# Fitting a helical minibinder to a Rhodococcus transcriptional regulator

A long, exposed helix poses a chemical problem for a binder. Its nonpolar side chains form a narrow stripe bordered by charged groups, so a partner must cover the stripe while leaving those charges paired or in water. The target here, a winged helix-turn-helix transcriptional regulator from Rhodococcus, presents such a helix at its C-terminal end. The binder is an 89-residue miniprotein that lays two helices along it.

The structures are modeled, so every effect on binding should be read as a prediction rather than a measurement.

Target sequence: MAYKYEAVATDLQHRMTWNEWAVGDQLPGIHELAAHYAVSPSVVKDAQEVLRKEGFIETRQGRGSFVVSIPEPGDMTLGIRRHLEAIRADLAEARDAVVRAERRLAELSETIV

Starting binder sequence: SREVRRRYEEQKREAARLQRVLEDLERQLREATAFFERTGRTGENLGRNLREIKADANSIQAQANELLRQLREVGAALTEVERLVRAAQ

Here is the predicted structure of the unmutated complex.
Amino acid sequence: MAYKYEAVATDLQHRMTWNEWAVGDQLPGIHELAAHYAVSPSVVKDAQEVLRKEGFIETRQGRGSFVVSIPEPGDMTLGIRRHLEAIRADLAEARDAVVRAERRLAELSETIV
Amino acid sequence: SREVRRRYEEQKREAARLQRVLEDLERQLREATAFFERTGRTGENLGRNLREIKADANSIQAQANELLRQLREVGAALTEVERLVRAAQ
């Protein structure tokens, strides 16, 4: 399925760290980014808000979004640690759901025999 | 009852598929975490892989919850079949 806005924001920061855009450069438009990530424009807007709040981009009304600061390697490290922990939590929830389904299957197997 | 058994077997296969995908995702996350903890690096490919793992985890959770809903329907159908068989005796 499509990315959540947090994943889009993390990827944009990664691309900034690899110098796809420099300070002063304009980011692709919201619709271009939505097409690139296969998400809705609102997901892109939420991702840009994350970058704006962190101080990496600014929005110039009628002009689009511009890079004002490149993430430091340490900032990326901390962000990745939080991302890994969030993914681990999501996998734990997925694990719980699968275990519940398997338990239900076991309960039903005695009736089907 | 033949339709109910077919639905049950289909759902059993789906649960097994979800289990295998989940085990692979858990392994991938462990490897990514260990690599990051050892090196402090993510690399271009790691960031993309983590996004894919997160999306897949959310998808697996949704699929497992839908499977649970379907299993409740199978259970209800089995209960009704049992009731009708008893009534015919």

The target's stripe runs from Ile80 and Leu84 through Ile87, Leu91 and Val98 to Leu105, Leu108 and Ile112. Each variant makes one replacement in the binder and is compared with the current lead, the best design up to that point.

## Around the target's C-terminus

Gly75Tyr is predicted to be deleterious. In the binder's second helix, Gly75 only grazes target Arg104 and Leu108, whereas tyrosine packs against Leu108. A large ring may be awkward where the helices approach closely, although the contacts alone do not show the cost. The starting design remains the current lead.

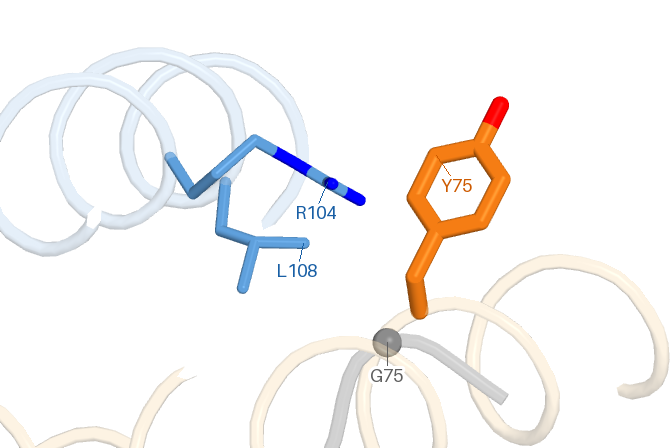
Gly75Tyr is shown with the old residue in gray, the new side chain in orange, and target Arg104 and Leu108 in blue. Throughout, dashed lines are the polar contacts of just the one model drawn; only those that persist from model to model count as bonds in the text.

For Val4Ile, the predicted effect is positive. Neither side chain, near the beginning of the binder's first helix, holds a steady contact with the target, so the interface offers no direct explanation. Isoleucine generally suits a helix better than valine does, which may contribute. This variant becomes the current lead.

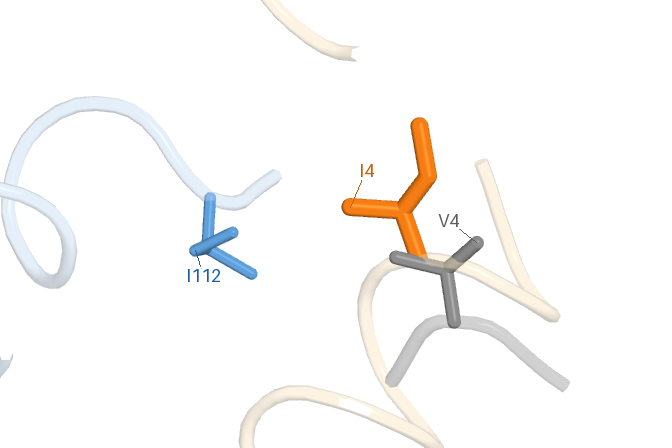
Val4Ile is shown with target Ile112.

Tyr8Met has a negative predicted effect. Binder Tyr8 lies against target Leu105, Leu108, Ser109 and Ile112 and donates a hydrogen bond to the backbone of Leu105. Methionine keeps the other three contacts but loses both interactions with Leu105, and the hydrogen bond from binder Gln19 to target Arg95 also disappears. A broad ring tipped with a hydroxyl seems to fit this patch better than a flexible chain, and tyrosine stays.

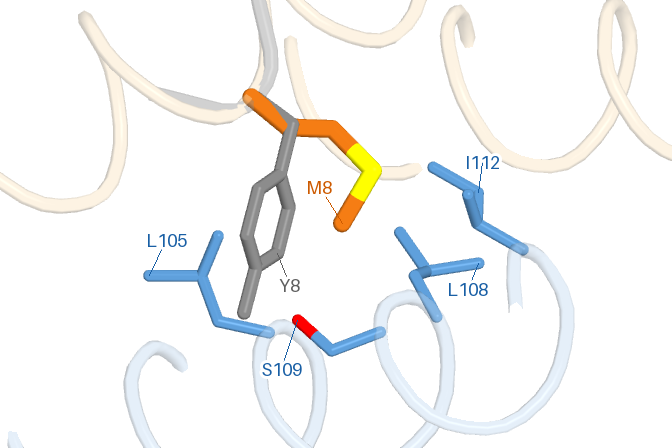
Tyr8Met is overlaid beside target Leu105, Leu108, Ser109 and Ile112.

## The middle and beginning of the target helix

The Glu23Leu variant is predicted to be deleterious. Glu23, in the binder's first helix, sits just within reach of target Arg95, while leucine finds no lasting partner. The replacement may give up a weak charge attraction and leave a nonpolar group exposed, but so marginal a contact is thin evidence. The current lead keeps glutamate.

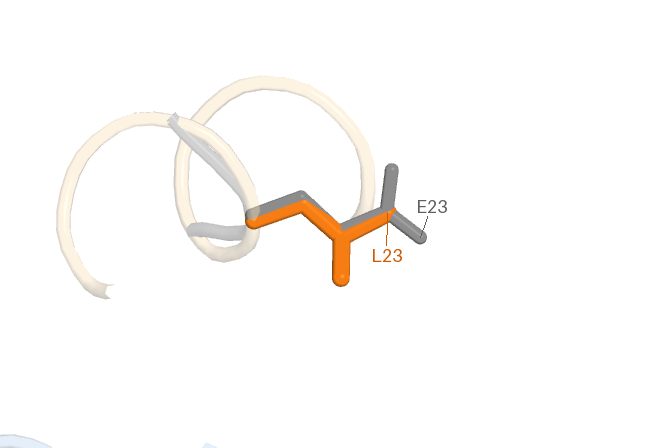
Glu23Leu is shown with no target residue near enough to draw.

With Phe36Met, the predicted effect is strongly negative. Near the end of the binder's first helix, Phe36 covers target Thr77, Ile80 and Leu84. The methionine variant cannot be placed reliably on the target, so its contacts are unknown. The rigid aromatic ring probably anchors this end of the interface in a way that methionine, although also nonpolar, cannot. Phenylalanine is retained.

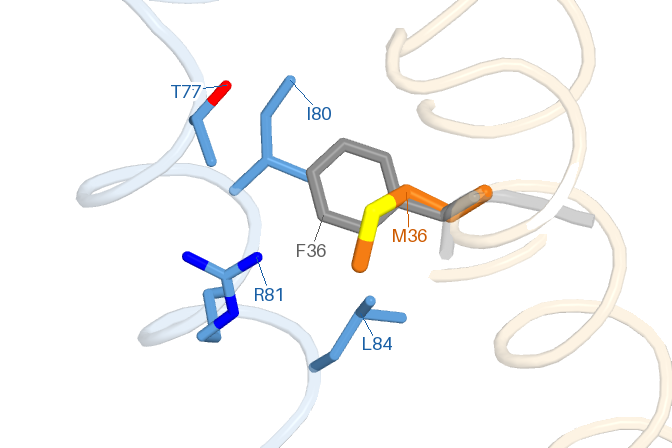
Phe36Met is laid onto the earlier design's pose beside target Thr77, Ile80, Arg81 and Leu84.

Leu29His is predicted to be beneficial. Leu29, in the binder's first helix, rests on target Ile87, Arg88 and Leu91. Histidine preserves all three contacts and adds a hydrogen bond to the backbone of target Leu84. Elsewhere, binder Lys54 gains packing against target Asp90, while binder Leu25 loses contact with target Leu91. The likely advantage is that an imidazole ring can both cover nonpolar surface and engage a polar backbone group. His29 joins Ile4 in the current lead.

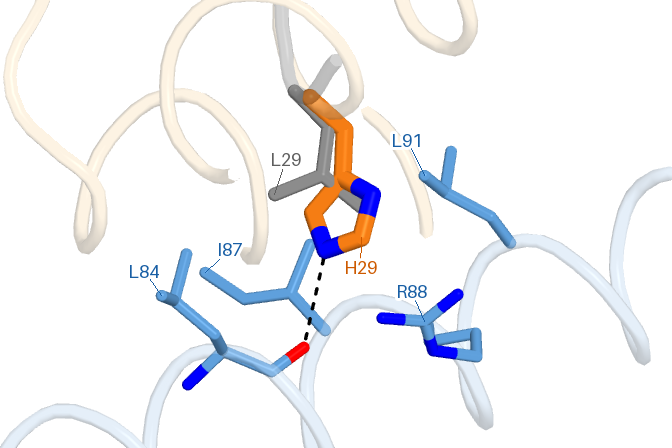
Leu29His is overlaid beside target Leu84, Ile87, Arg88 and Leu91.

The predicted effect of Ala57Asn is negative. Ala57, in the binder's second helix, fits against target Asp90 and Leu91. Asparagine keeps both contacts and forms a hydrogen bond to the Asp90 backbone, but the surrounding packing changes. Binder Leu68 gains target Ala101, while binder Lys54, Gln61 and Ala64 lose their packing against target Asp90, Glu93 and Val98, respectively. An added hydrogen bond apparently fails to pay for a larger side chain that disturbs its neighbors. Alanine stays.

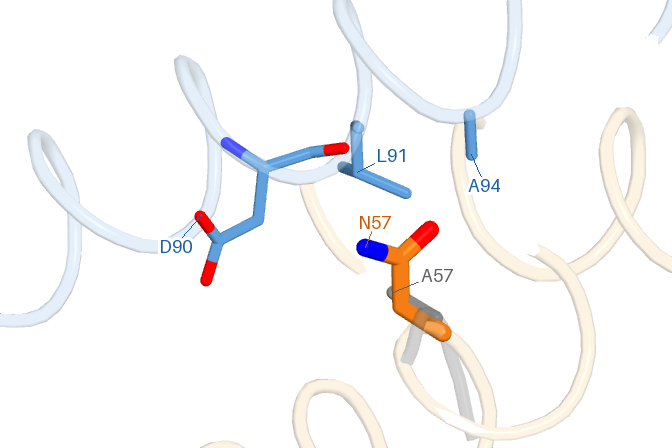
Ala57Asn is overlaid beside target Asp90, Leu91 and Ala94.

## The rim and ends of the interface

Gln19Trp is predicted to be neutral. Gln19, in the binder's first helix, forms a hydrogen bond with target Arg95. Tryptophan instead spreads across target Arg95, Val98, Val99 and Glu102 and makes its hydrogen bond with Glu102. Binder Leu25 regains target Leu91, but binder Leu22 and Lys54 lose packing against target Val98 and Asp90, respectively. The gains and losses may cancel, and the current lead is unchanged.

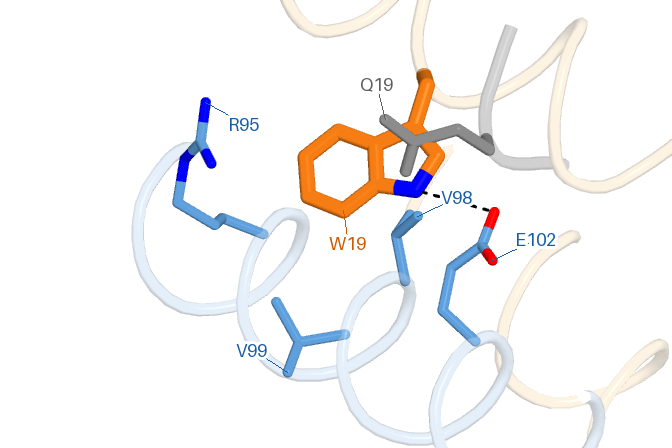
Gln19Trp is shown with target Arg95, Val98, Val99 and Glu102.

Glu37Arg makes little predicted difference. Although binder Glu37 forms a salt bridge with target Arg81 in the starting model, it has no steady partner in the current lead, and neither does arginine. Tolerance of a charge reversal suggests that this bridge contributes little. The replacement is not carried forward.

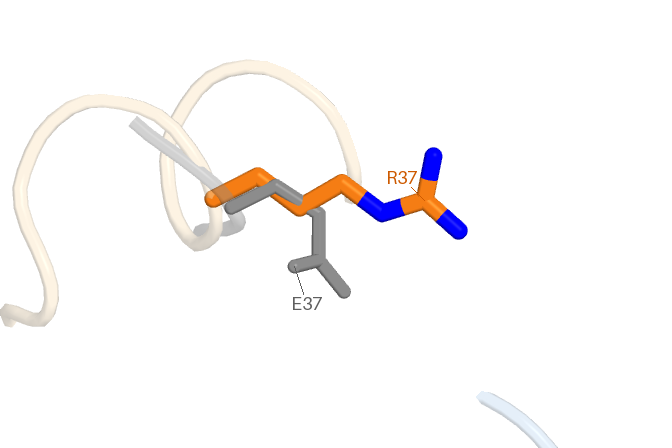
Glu37Arg is shown with no target residue close enough to include.

For Glu82Leu, the prediction is neutral. Glu82, late in the binder's second helix, has no persistent contact with the target, and leucine merely brushes target Thr111. Packing between binder Lys54 and target Asp90 is also lost. The leucine probably buries too little surface to matter, and glutamate remains.

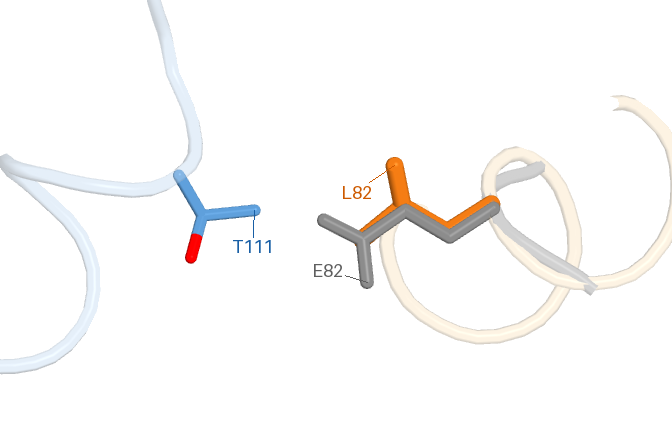
Glu82Leu is overlaid beside target Thr111.

Gly40Leu has a strongly positive predicted effect. Gly40, at the end of the binder's first helix, makes no steady contact, whereas leucine reaches target Thr77, and the whole binder shifts on the target. Binder Ile4 now packs against target Ile112, binder Lys12 against target Leu105, and binder Gln19 against target Val98. In exchange, binder Tyr8 and Gln19 lose their hydrogen bonds to the target, and binder Leu50 leaves target Leu84.

Leucine plausibly extends the nonpolar patch formed by binder Phe36, one turn away, although the benefit of that local contact cannot be separated from the benefit of the shift. The current lead now carries Ile4, His29 and Leu40, and comparisons start from its altered contacts.

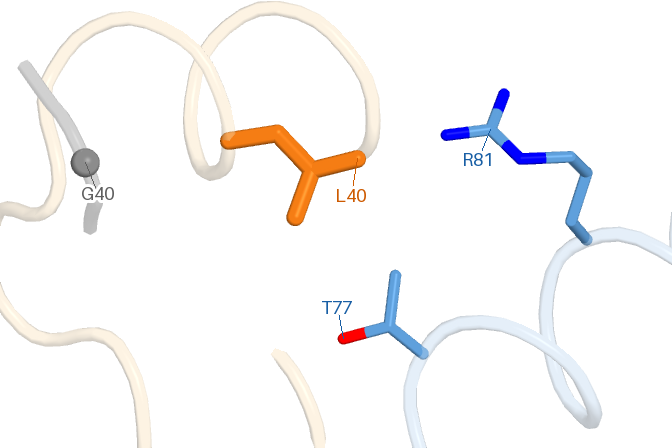
Gly40Leu is overlaid beside target Thr77 and Arg81.

## The binder's second helix and the flanks of the stripe

Gly75Ala is predicted to be neutral. In the shifted arrangement, the backbone of binder Gly75 accepts a hydrogen bond from target Arg104, and alanine preserves it, as might be expected for a main-chain interaction. Binder Leu50 and Lys54 also pick up target Met76 and Ile80, respectively, without evident benefit. A methyl group is thus tolerated where tyrosine is disfavored, though tyrosine is tested only before the shift. Glycine stays.

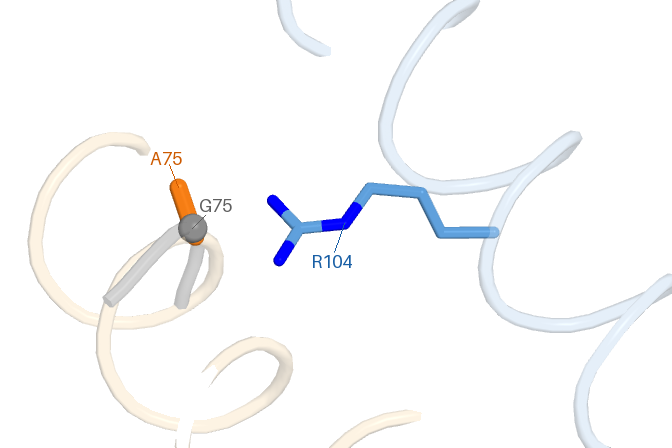
Gly75Ala is shown with target Arg104.

Leu67Asn leaves predicted binding about the same. Binder Leu67 rests against target Ala94, which asparagine scarcely reaches. Binder Leu25, Ile60 and Leu68 also lose contact with target Leu91, Ile87 and Asp90, respectively. The contacts do not explain why these losses cost so little. The current lead keeps leucine.

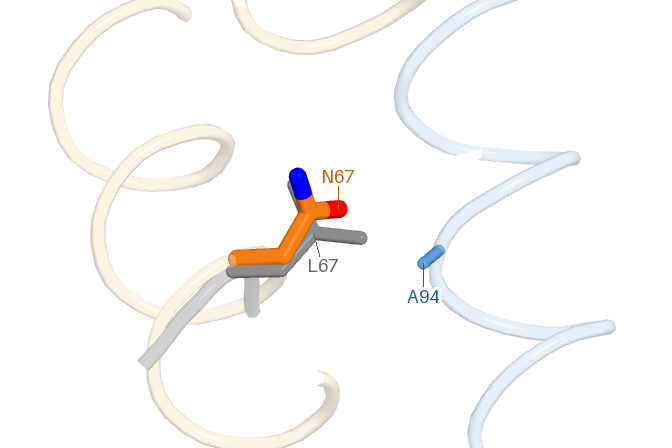
Leu67Asn is shown with target Ala94.

The predicted effect of Glu23Ile is neutral. Both side chains lie at the fringe of target Arg95. Elsewhere, binder Gln19 gains a hydrogen bond to target Glu102, and binder Leu50 meets target Met76. Because isoleucine removes the same charge as leucine, the negative result for Glu23Leu cannot mean that this position always needs an acid. The different binding arrangement may matter. Isoleucine is not adopted.

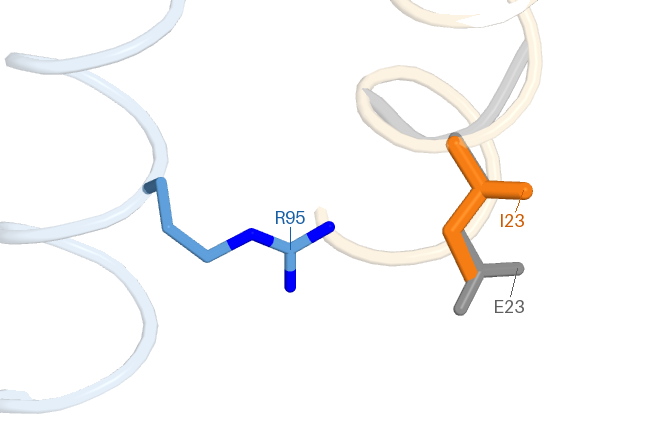
Glu23Ile is overlaid beside target Arg95.

With Leu46Ala, the prediction hardly changes. Leu46, early in the binder's second helix, touches target Trp18, outside the long helix, and alanine maintains that contact. The rest of the leucine side chain appears to add little, but trimming it brings no advantage, so the current lead stands.

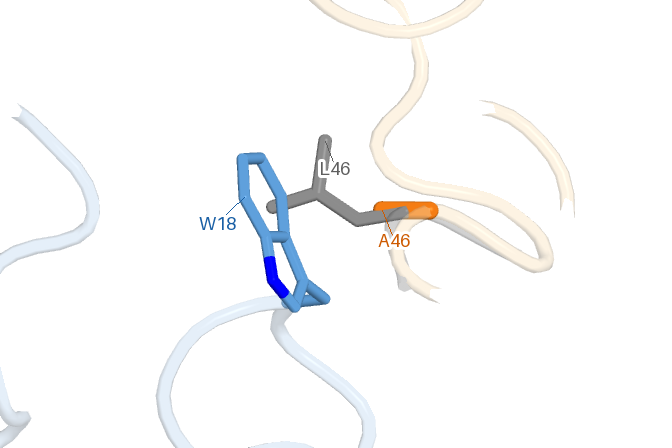
Leu46Ala is overlaid beside target Trp18.

Val85Ala is predicted to be neutral. Near the binder's C-terminus, Val85 lies against target Thr111 and Ile112, while alanine only skims target Leu108 and Thr111. At the other end of the interface, binder Leu50 gains target Trp18 and Met76. Either the terminal packing is of minor value or the distant gains offset its loss. Valine remains.

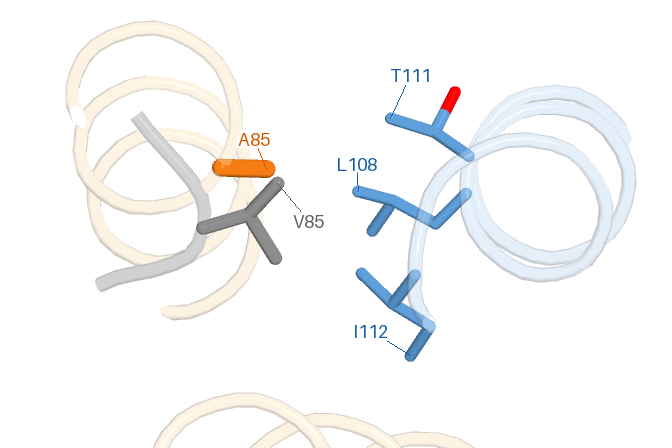
Val85Ala is shown with target Leu108, Thr111 and Ile112.

## The binder's first helix opposite target Val98 to Leu105

Gln11Met has no appreciable predicted effect. Binder Gln11 makes only glancing contact with target Leu105, and methionine does the same. Greater hydrophobicity presumably offers little when the side chain stays at the edge of the stripe. The replacement is set aside.

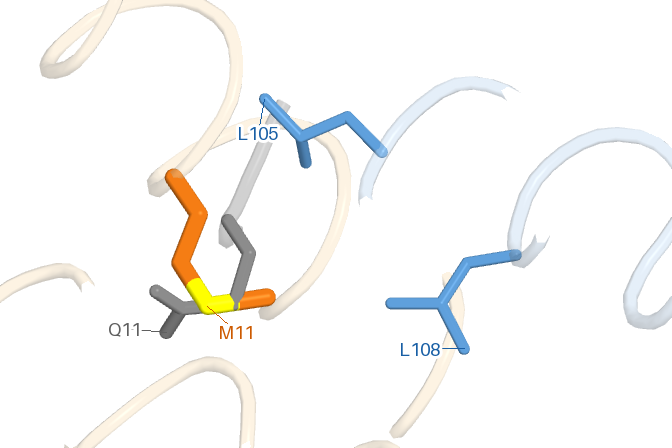
Gln11Met is shown with target Leu105 and Leu108.

For Lys12Met, the predicted effect is neutral. Binder Lys12 and its replacement both pack against target Leu105. Lysine carries a hydrocarbon chain beneath its charged tip, which probably supplies much the same surface as methionine. The current lead retains lysine.

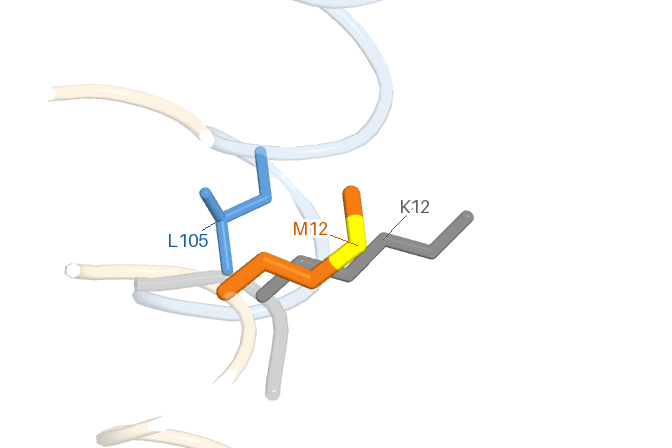
Lys12Met is shown with target Leu105.

Gln19Lys is predicted to be neither beneficial nor deleterious. Binder Gln19 now lies against target Val98. Lysine keeps that contact and adds both packing and a salt bridge with target Glu102, while binder Leu50 gains target Met76. An exposed ion pair often barely repays the cost of displacing water and ordering flexible side chains, which may be the case here. Glutamine stays.

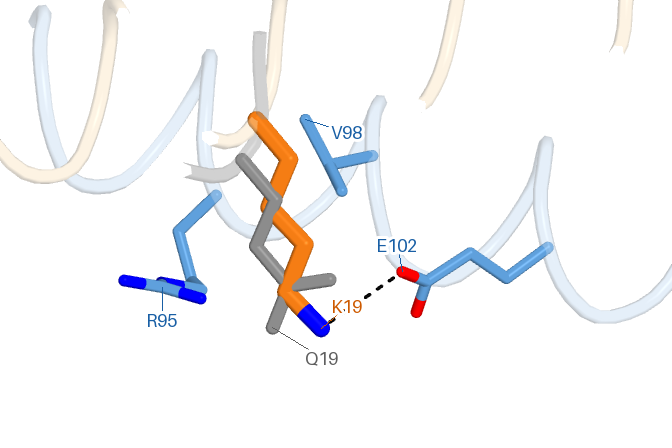
Gln19Lys is shown with target Arg95, Val98 and Glu102.

## The whole interface

The best design overall combines Val4Ile, Leu29His and Gly40Leu. Its predicted improvement over the starting binder is large, and its interface is modeled with confidence.

Final binder sequence: SREIRRRYEEQKREAARLQRVLEDLERQHREATAFFERTLRTGENLGRNLREIKADANSIQAQANELLRQLREVGAALTEVERLVRAAQ

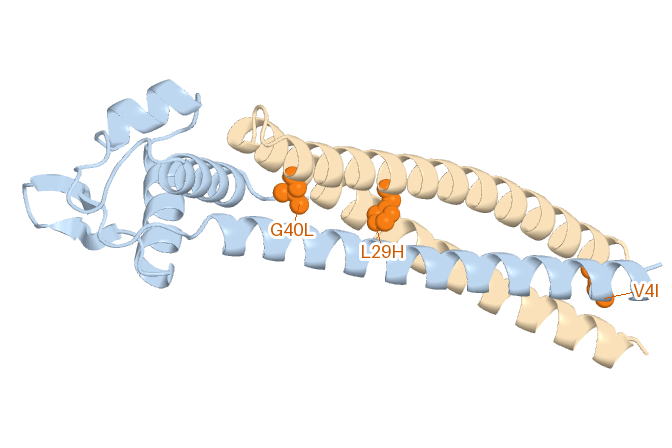
The final complex is shown with the target in pale blue, the binder in pale orange, and the side chains from Val4Ile, Leu29His and Gly40Leu as orange spheres.

The predictions favor a binder whose first helix holds the target helix at both ends and in between. At one end, they favor an aromatic ring at binder position 36, covering target Thr77, Ile80, Arg81 and Leu84, with leucine beside it at position 40. Farther along, binder His29 combines packing against target Ile87, Arg88 and Leu91 with a hydrogen bond to the Leu84 backbone. At the other end, they favor binder Tyr8 across target Leu105 to Ile112, with isoleucine at binder position 4. Binder Leu22, Leu71 and Leu78 also cover the stripe, and binder Glu26 pairs with target Arg95, but no variant tests these positions.

The predictions disfavor methionine in place of either aromatic residue. In the arrangement before the shift, they also disfavor asparagine at binder position 57 and tyrosine at 75, where small residues fare better, as well as leucine at 23. Extra nonpolar groups or charge pairs along the rim bring no clear predicted gain. What this target appears to reward is close packing along its stripe, with polar contacts that leave the neighboring packing largely intact.